The starting design was a helical minibinder of 92 residues, modelled against a clostridial protein containing the C-terminal domain of the sporulation initiation factor Spo0A.

Starting design: PSIEEVKEQLLEVLQKLKELARLIQRLAERADPETREILSDLLAKVKAARAKIYIGLVADRLSVAEGYRDRARENYRILKAEYERIKAKVDS

Target: MLHKPVFDSSEIHTLLTLLGADLHYIGYRYTEYALLLMKEDEECIHSVTKCLYPEIAKQYQTSCNSVERNIRTLSQVAWRSEPRLLQKLAGHRLDRRPTSSQFLAILFAYLSSSGNLKI

Predicted starting complex, target first:
Amino acid sequence: MLHKPVFDSSEIHTLLTLLGADLHYIGYRYTEYALLLMKEDEECIHSVTKCLYPEIAKQYQTSCNSVERNIRTLSQVAWRSEPRLLQKLAGHRLDRRPTSSQFLAILFAYLSSSGNLKI
Amino acid sequence: PSIEEVKEQLLEVLQKLKELARLIQRLAERADPETREILSDLLAKVKAARAKIYIGLVADRLSVAEGYRDRARENYRILKAEYERIKAKVDS
């Protein structure tokens, strides 16, 4: 079986820190866990309300709505703190703050294509 | 086309990329170590192309979804062609 490293928690923490996030934000841990889940099962990313958020909510003993809200807050932090970096990660113009699912997709695609990432 | 039609087209490319990943892994089982490394690099590119499709699938603007659809189709064509060249060498 072919195997290449994709990304791990260290790379996620580095990226989130560069975007202006830290552990003060509850959504930081939710975002980290979401990205690790997506690494294991890519199908979950396009069905976040049916797959991803319920799994995070179960892990952190909270509601799906709370999970979404806290990831959305983190996307707002990234948008305000580092809008140029966030647009670079997206690979297209961002006319407005990404939704929580768009934020996760942008981060996942960047981390997945950067098995050789250096920021 | 509607944004939903474009997202269906993205899902079609996603399935093609998933199949290509399976083909690459199967070819690697019968390749020498040097060729396995080349196939490993190709597989990483296929997985990266799949990850980018998800941005298109969650887009709320038609133009963004269309951009990701067009790039995904082009990436698939390129990656499939690379696979076919490697397969021909392994089979020869």

Helix 2 of the binder supplied most of the interface. Its A48, A51 and I55 lay along the target helix spanning A105 to S113, while R50 and Y54 met the patch around target E42. Binder A28, S40 and L43 gathered around L2 of the target's N-terminal loop, and E37 and D41 paired with target K4. Farther along, binder V58, D60 and R61 engaged target Q102, R96 and D95, and helix 3 set V64 and Y68 against target H92.

All structures and binding outcomes described here were computed, not measured. Each design was built from, and compared with, the best one so far, called the reference.

## Design 1: I55L/D60W/V64T

With I55L/D60W/V64T, predicted binding to the target got worse. Binder I55 had rested on target A105, I106 and A109, D60 had bonded to target R96 and Q102, and V64 had touched target H92. No reliable pose emerged, so the cost could have come from altered packing, the missing carboxylate or both.

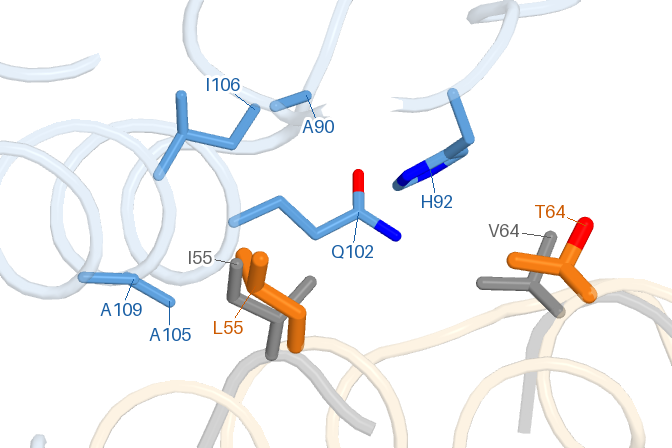
I55L and V64T are shown with old side chains gray, new ones orange and target residues, including H92, A105 and I106, blue. Here and below, any dashes link polar atoms that lie close in one sampled model; the text follows the consensus of the predictions, so the two can differ.

## Design 2: E37D/V64L

The modelled outcome of E37D/V64L was a complex of about the same stability, and the reference stood. The shorter aspartate lost the salt bridge to target K4, while L64 still met target H92. The bridge from binder D60 to target R96 also disappeared, suggesting that neither ion pair was essential.

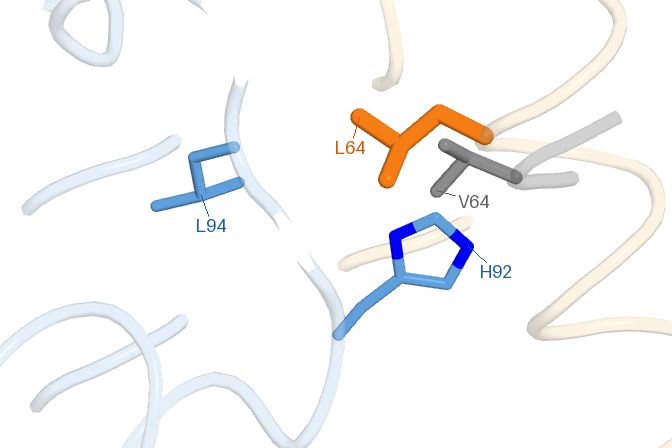
V64L is shown beside target H92 and L94.

## Design 3: Q25F/A51M

Introducing Q25F/A51M greatly decreased predicted affinity. Binder Q25 had only grazed target M1, whereas A51 had sat against target F108 and A109. Methionine may have been too large for a space that suited a methyl group, but the variant could not be placed confidently, and neither replacement was tested alone.

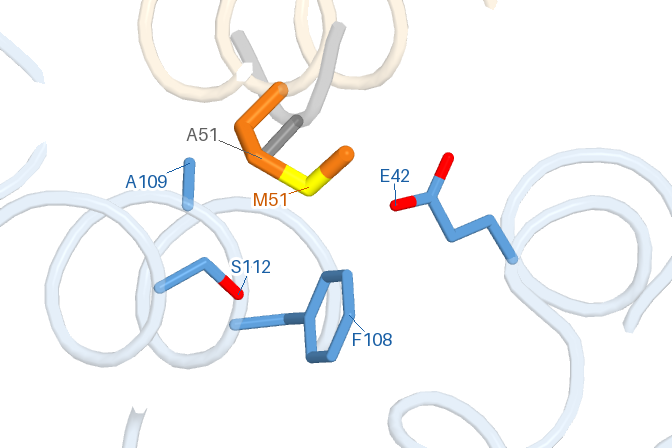
A51M is shown with target E42, F108, A109 and S112.

## Design 4: L39M/L43W/I55W

L39M/L43W/I55W likely disfavored complex formation, according to the prediction. Binder L43, and marginally L39, had contacted target L2, and I55 had fitted against the target helix around I106. Two bulky indoles could have crowded these sites, although no dependable structure was available to show it.

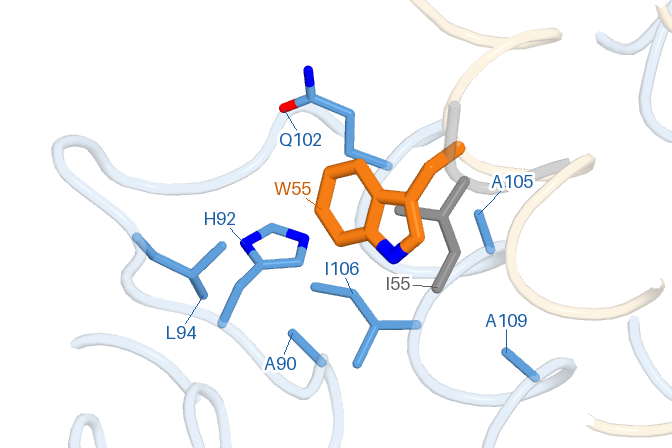
I55W is shown among target H92, A105, I106 and A109.

## Design 5: L11T/E37Y

Given L11T/E37Y, the design was expected to roughly equal the reference in binding, and it was not kept. Position 37 traded its salt bridge with target K4 for packing against target H3, and position 11 lost a faint contact with target H46. Again, the ion pair at 37 appeared dispensable.

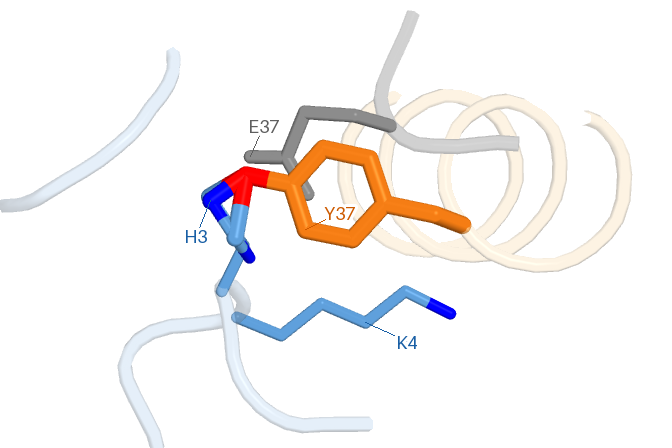
E37Y is shown next to target H3 and K4.

## Design 6: A51F/Y68V

When it came to A51F/Y68V, computed binding got far worse. Valine could not reproduce the hydrogen bonds from binder Y68 to target H92 and the A90 backbone, and phenylalanine added a ring where A51 had met target F108 and A109. The pose was uncertain, but a second large setback involving enlargement at 51 suggested limited room there.

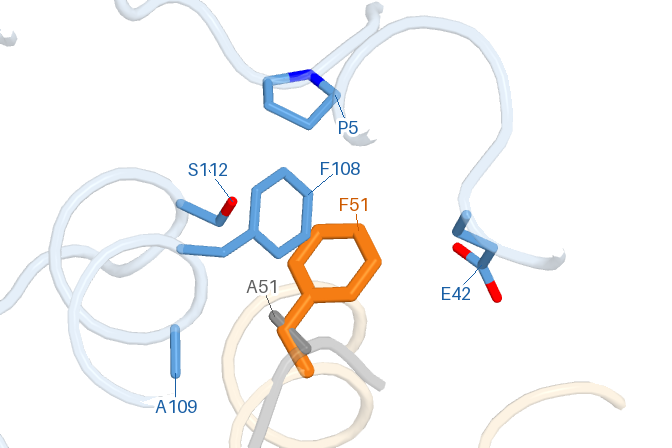
A51F is shown with target P5, F108, A109 and S112.

## Design 7: A28G/R71Q

The predicted outcome of A28G/R71Q was a more stable complex, and this design became the reference. Glycine only brushed target L2, where alanine had packed, but binder Q25 gained a hydrogen bond to the L2 backbone and binder R36 closed against the same leucine. Removing a methyl group may have let the target loop settle differently. Position 71 made no lasting contact before or after, though an indirect contribution remained possible.

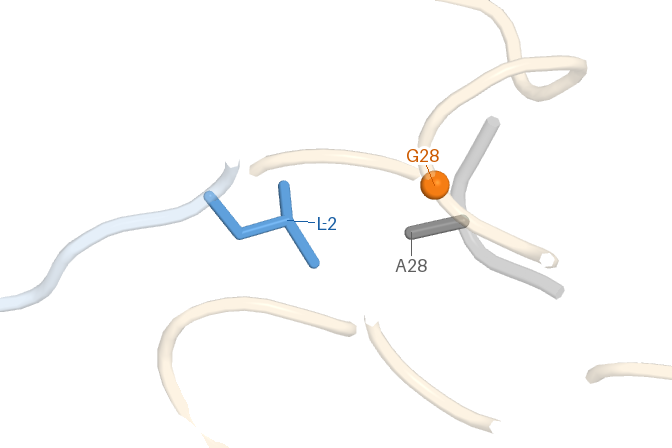
A28G is shown beside target L2.

## Design 8: A48Q/Y54R

Introducing A48Q/Y54R sharply lowered the expected affinity. Binder A48 had lain against target S113, and Y54 across target E42 and I45. Arginine might seem a good partner for E42, but it lacks tyrosine's aromatic face, and glutamine needs more room than alanine. Without a credible pose, both explanations remained tentative.

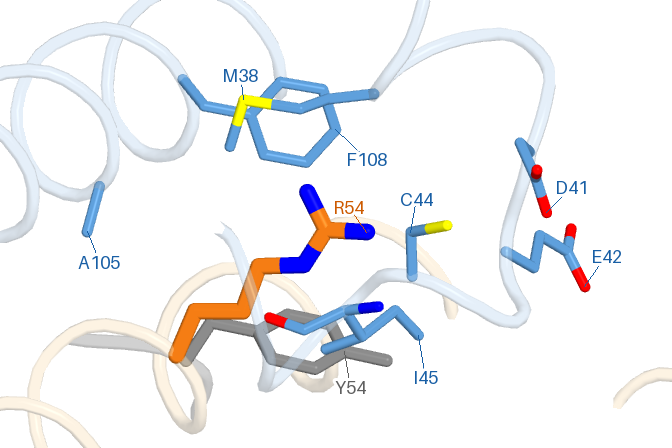
Y54R is shown among target D41, E42, I45 and F108.

## Design 9: S40A/Y68I

S40A/Y68I was predicted to favor complex formation, and both replacements entered the reference. Binder A40 stayed in light contact with target L2 and K4, while I68 gave up the tyrosine's hydrogen bonds to target A90 and H92. Alanine favors helices more than serine does and may have steadied helix 2, but the contacts themselves did not explain the gain.

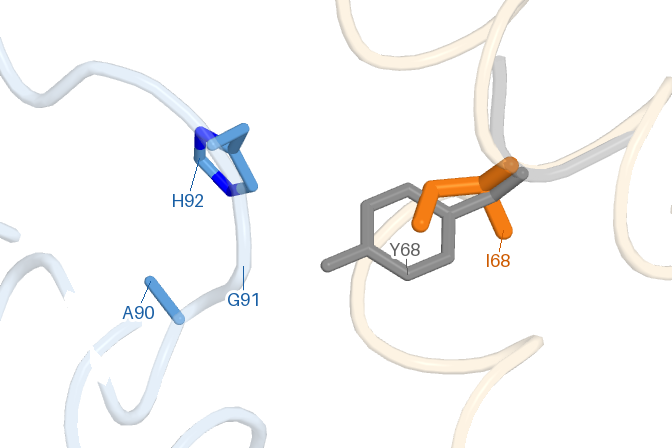
Y68I is shown with target A90, G91 and H92.

## Design 10: G28F/A40M

Given G28F/A40M, the design was expected to fall short of the reference in binding. Binder F28 packed against target L2, while M40 only skimmed target L2 and H3. The binder's Q25 hydrogen bond and R36 packing at L2 both vanished, so added bulk seemed to displace more useful interactions.

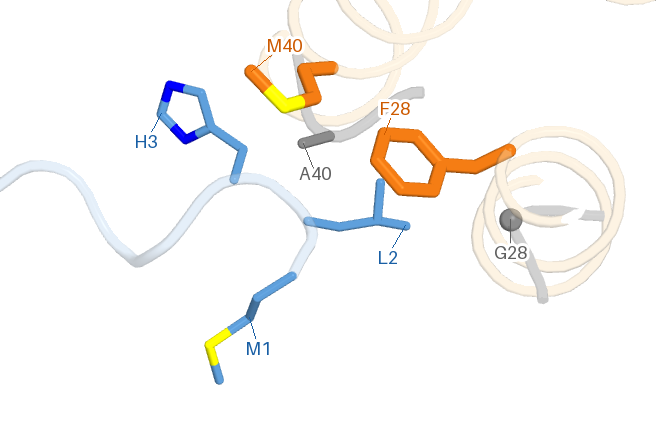
G28F and A40M are shown around target M1, L2 and H3.

## Design 11: L11Q/I55M/R61E

With L11Q/I55M/R61E, modelled binding got better, and all three replacements were carried forward. Binder M55 kept the contacts with target A105, I106 and A109, where a flexible, unbranched chain may have fitted more comfortably. Q11 lightly touched target H46, and E61 turned a salt bridge with target D95 into a close approach of like charges. That normally unfavorable pairing may simply have been outweighed; no single replacement could be credited.

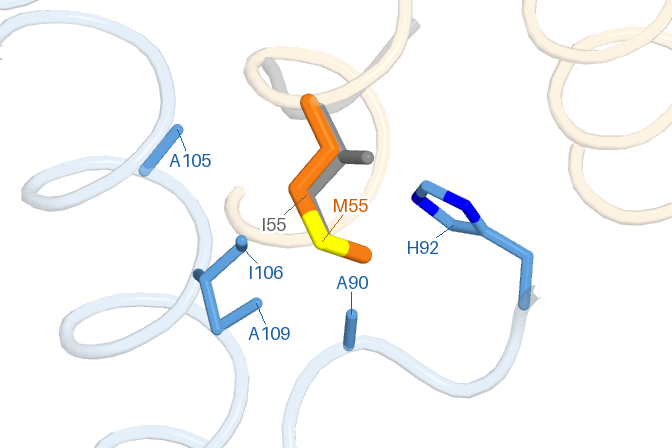
I55M is shown with target A90, H92, A105, I106 and A109.

## Design 12: K18H/A40V

The computed outcome of K18H/A40V was a less stable complex. Valine reached target K4 as well as L2, but binder D41 and L43 lost their packing on those respective residues, perhaps crowded by the branched side chain. Position 18 merely shifted a marginal contact from target E42 to E43.

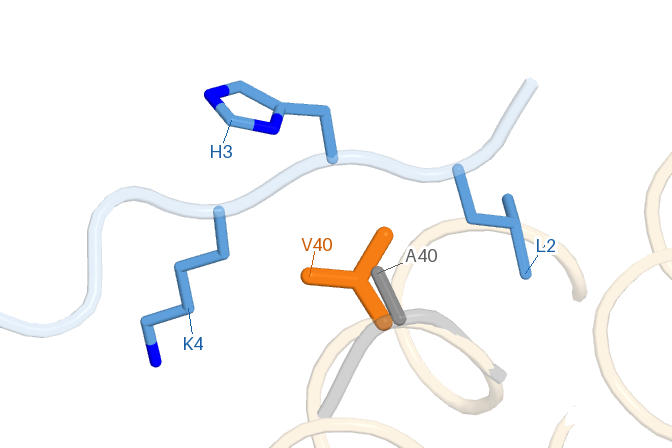
A40V is shown beside target L2, H3 and K4.

## Design 13: Q11R/M55Q/I68P

Introducing Q11R/M55Q/I68P caused a large fall in predicted affinity. Binder Q55 hydrogen-bonded to the backbone of target A90 but abandoned the nonpolar patch that methionine had covered, and binder R50 lost its salt bridge to target E42. Neither R11 nor P68 held a steady contact. Lost hydrophobic packing and distortion of helix 3 by proline were both plausible causes.

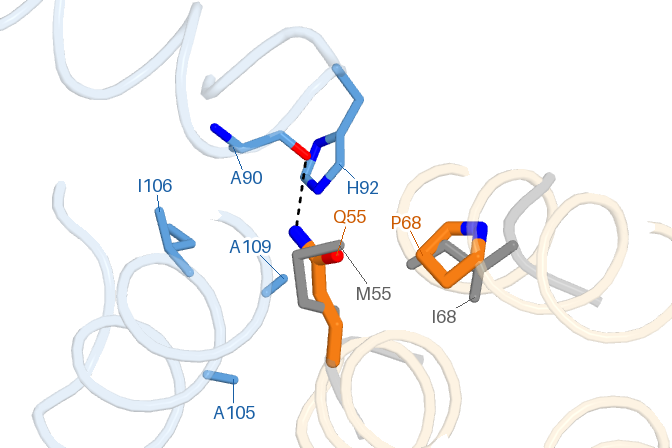
M55Q and I68P are shown with target A90, H92, A105, I106 and A109.

## Design 14: A40S/R50K/V58E

A40S/R50K/V58E was predicted to strongly disfavor complex formation. In the reference, A40 had packed against target L2, R50 had paired with target E42, and V58 had lain on target S101 and Q102, with a backbone hydrogen bond to the latter. Burying a charge at 58 could have been costly, but no trustworthy pose was found and the three effects were not separated.

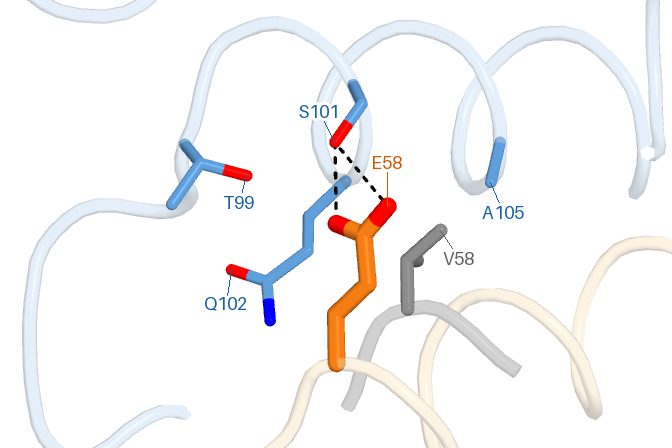
V58E is shown among target T99, S101, Q102 and A105.

## Design 15: I24V/D60E

Given I24V/D60E, the design was expected to bind less well than the reference. Glutamate kept the charge at 60 but lost the hydrogen bond to target Q102, suggesting that length mattered in this binder loop. Position 24 still only grazed target L2, while binder L43 lost its packing there.

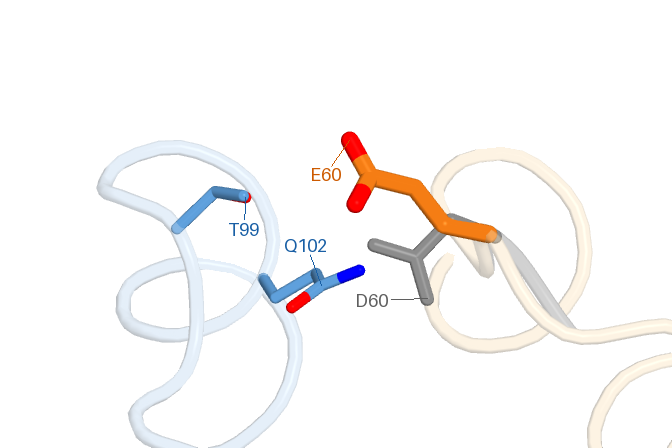
D60E is shown next to target T99 and Q102.

## Design 16: K18H/R36M/K52L

As for K18H/R36M/K52L, predicted binding got much worse. Binder M36 held target L2 more loosely than arginine had, H18 lost a slight contact with target E42, and position 52 stayed at the edge of target A109. These modest shifts hardly explained so large a drop, though removing three positive charges may have contributed.

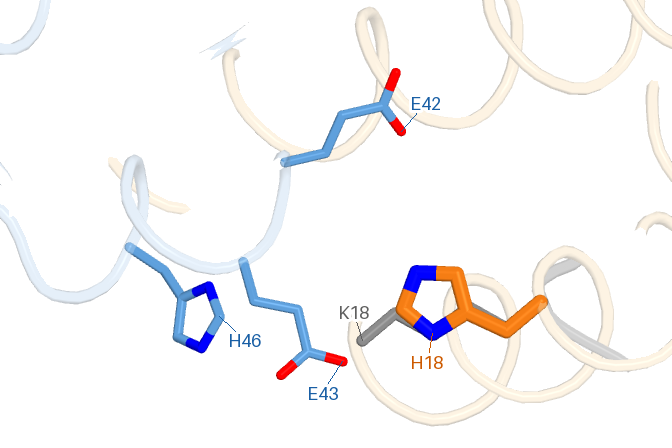
K18H is shown with target E42, E43 and H46.

## Design 17: K18L/Q25F

The modelled outcome of K18L/Q25F was a far less stable complex. Binder F25 still lay against target L2 but could not hydrogen-bond to its backbone, and packing on target K4 passed from binder D41 to A40. Leucine at 18 removed a positive charge near target E42. Either polar loss could have mattered.

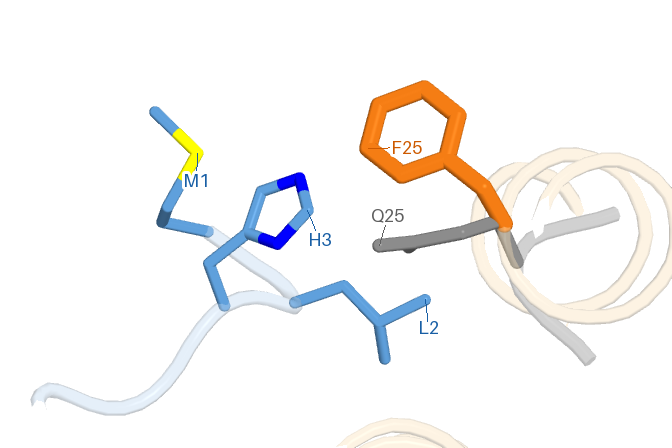
Q25F is shown beside target M1, L2 and H3.

## The final design and the target's preferences

Design 11 was the best overall, carrying L11Q/A28G/S40A/I55M/R61E/Y68I/R71Q. It was predicted to bind far better than the starting design, with a confidently modelled interface.

Final design: PSIEEVKEQLQEVLQKLKELARLIQRLGERADPETREILADLLAKVKAARAKIYMGLVADELSVAEGIRDQARENYRILKAEYERIKAKVDS

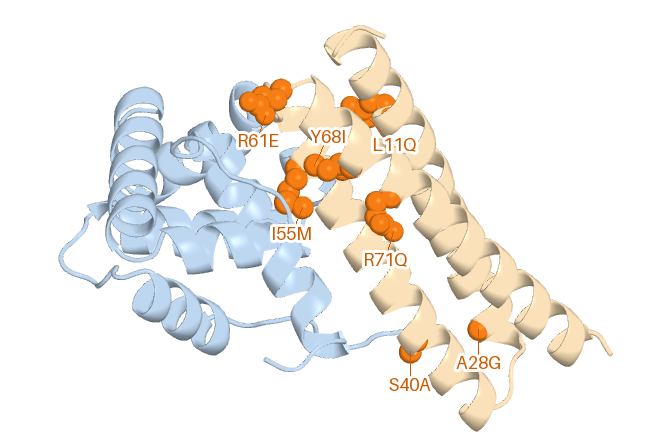
The final complex is shown with the target pale blue, the binder pale orange and side chains that differ from the start as orange spheres.

The predictions favored a binder whose helix 2 offered a flexible, nonpolar methionine at 55 to target A105, I106 and A109, with small alanines at 48 and 51. Around this core, they favored an aromatic Y54 on target I45, a positive R50 at target E42, and a compact V58 and short, hydrogen-bonding D60 at target Q102. At the target's N-terminal loop, small binder residues at 28 and 40 appeared to leave room for Q25, R36 and L43 to hold L2, while binder D41 paired with target K4.

Designs fared worse when they added bulk at binder positions 28, 40, 48 or 51, put tryptophan or a polar side chain at 55, placed a charge at 58, or replaced K18 or Q25. The salt bridges from binder positions 37 and 61 and the hydrogen bonds from 68 appeared expendable. Because replacements always came in groups, these preferences remained inferences, but together they favored close fit over extra bulk.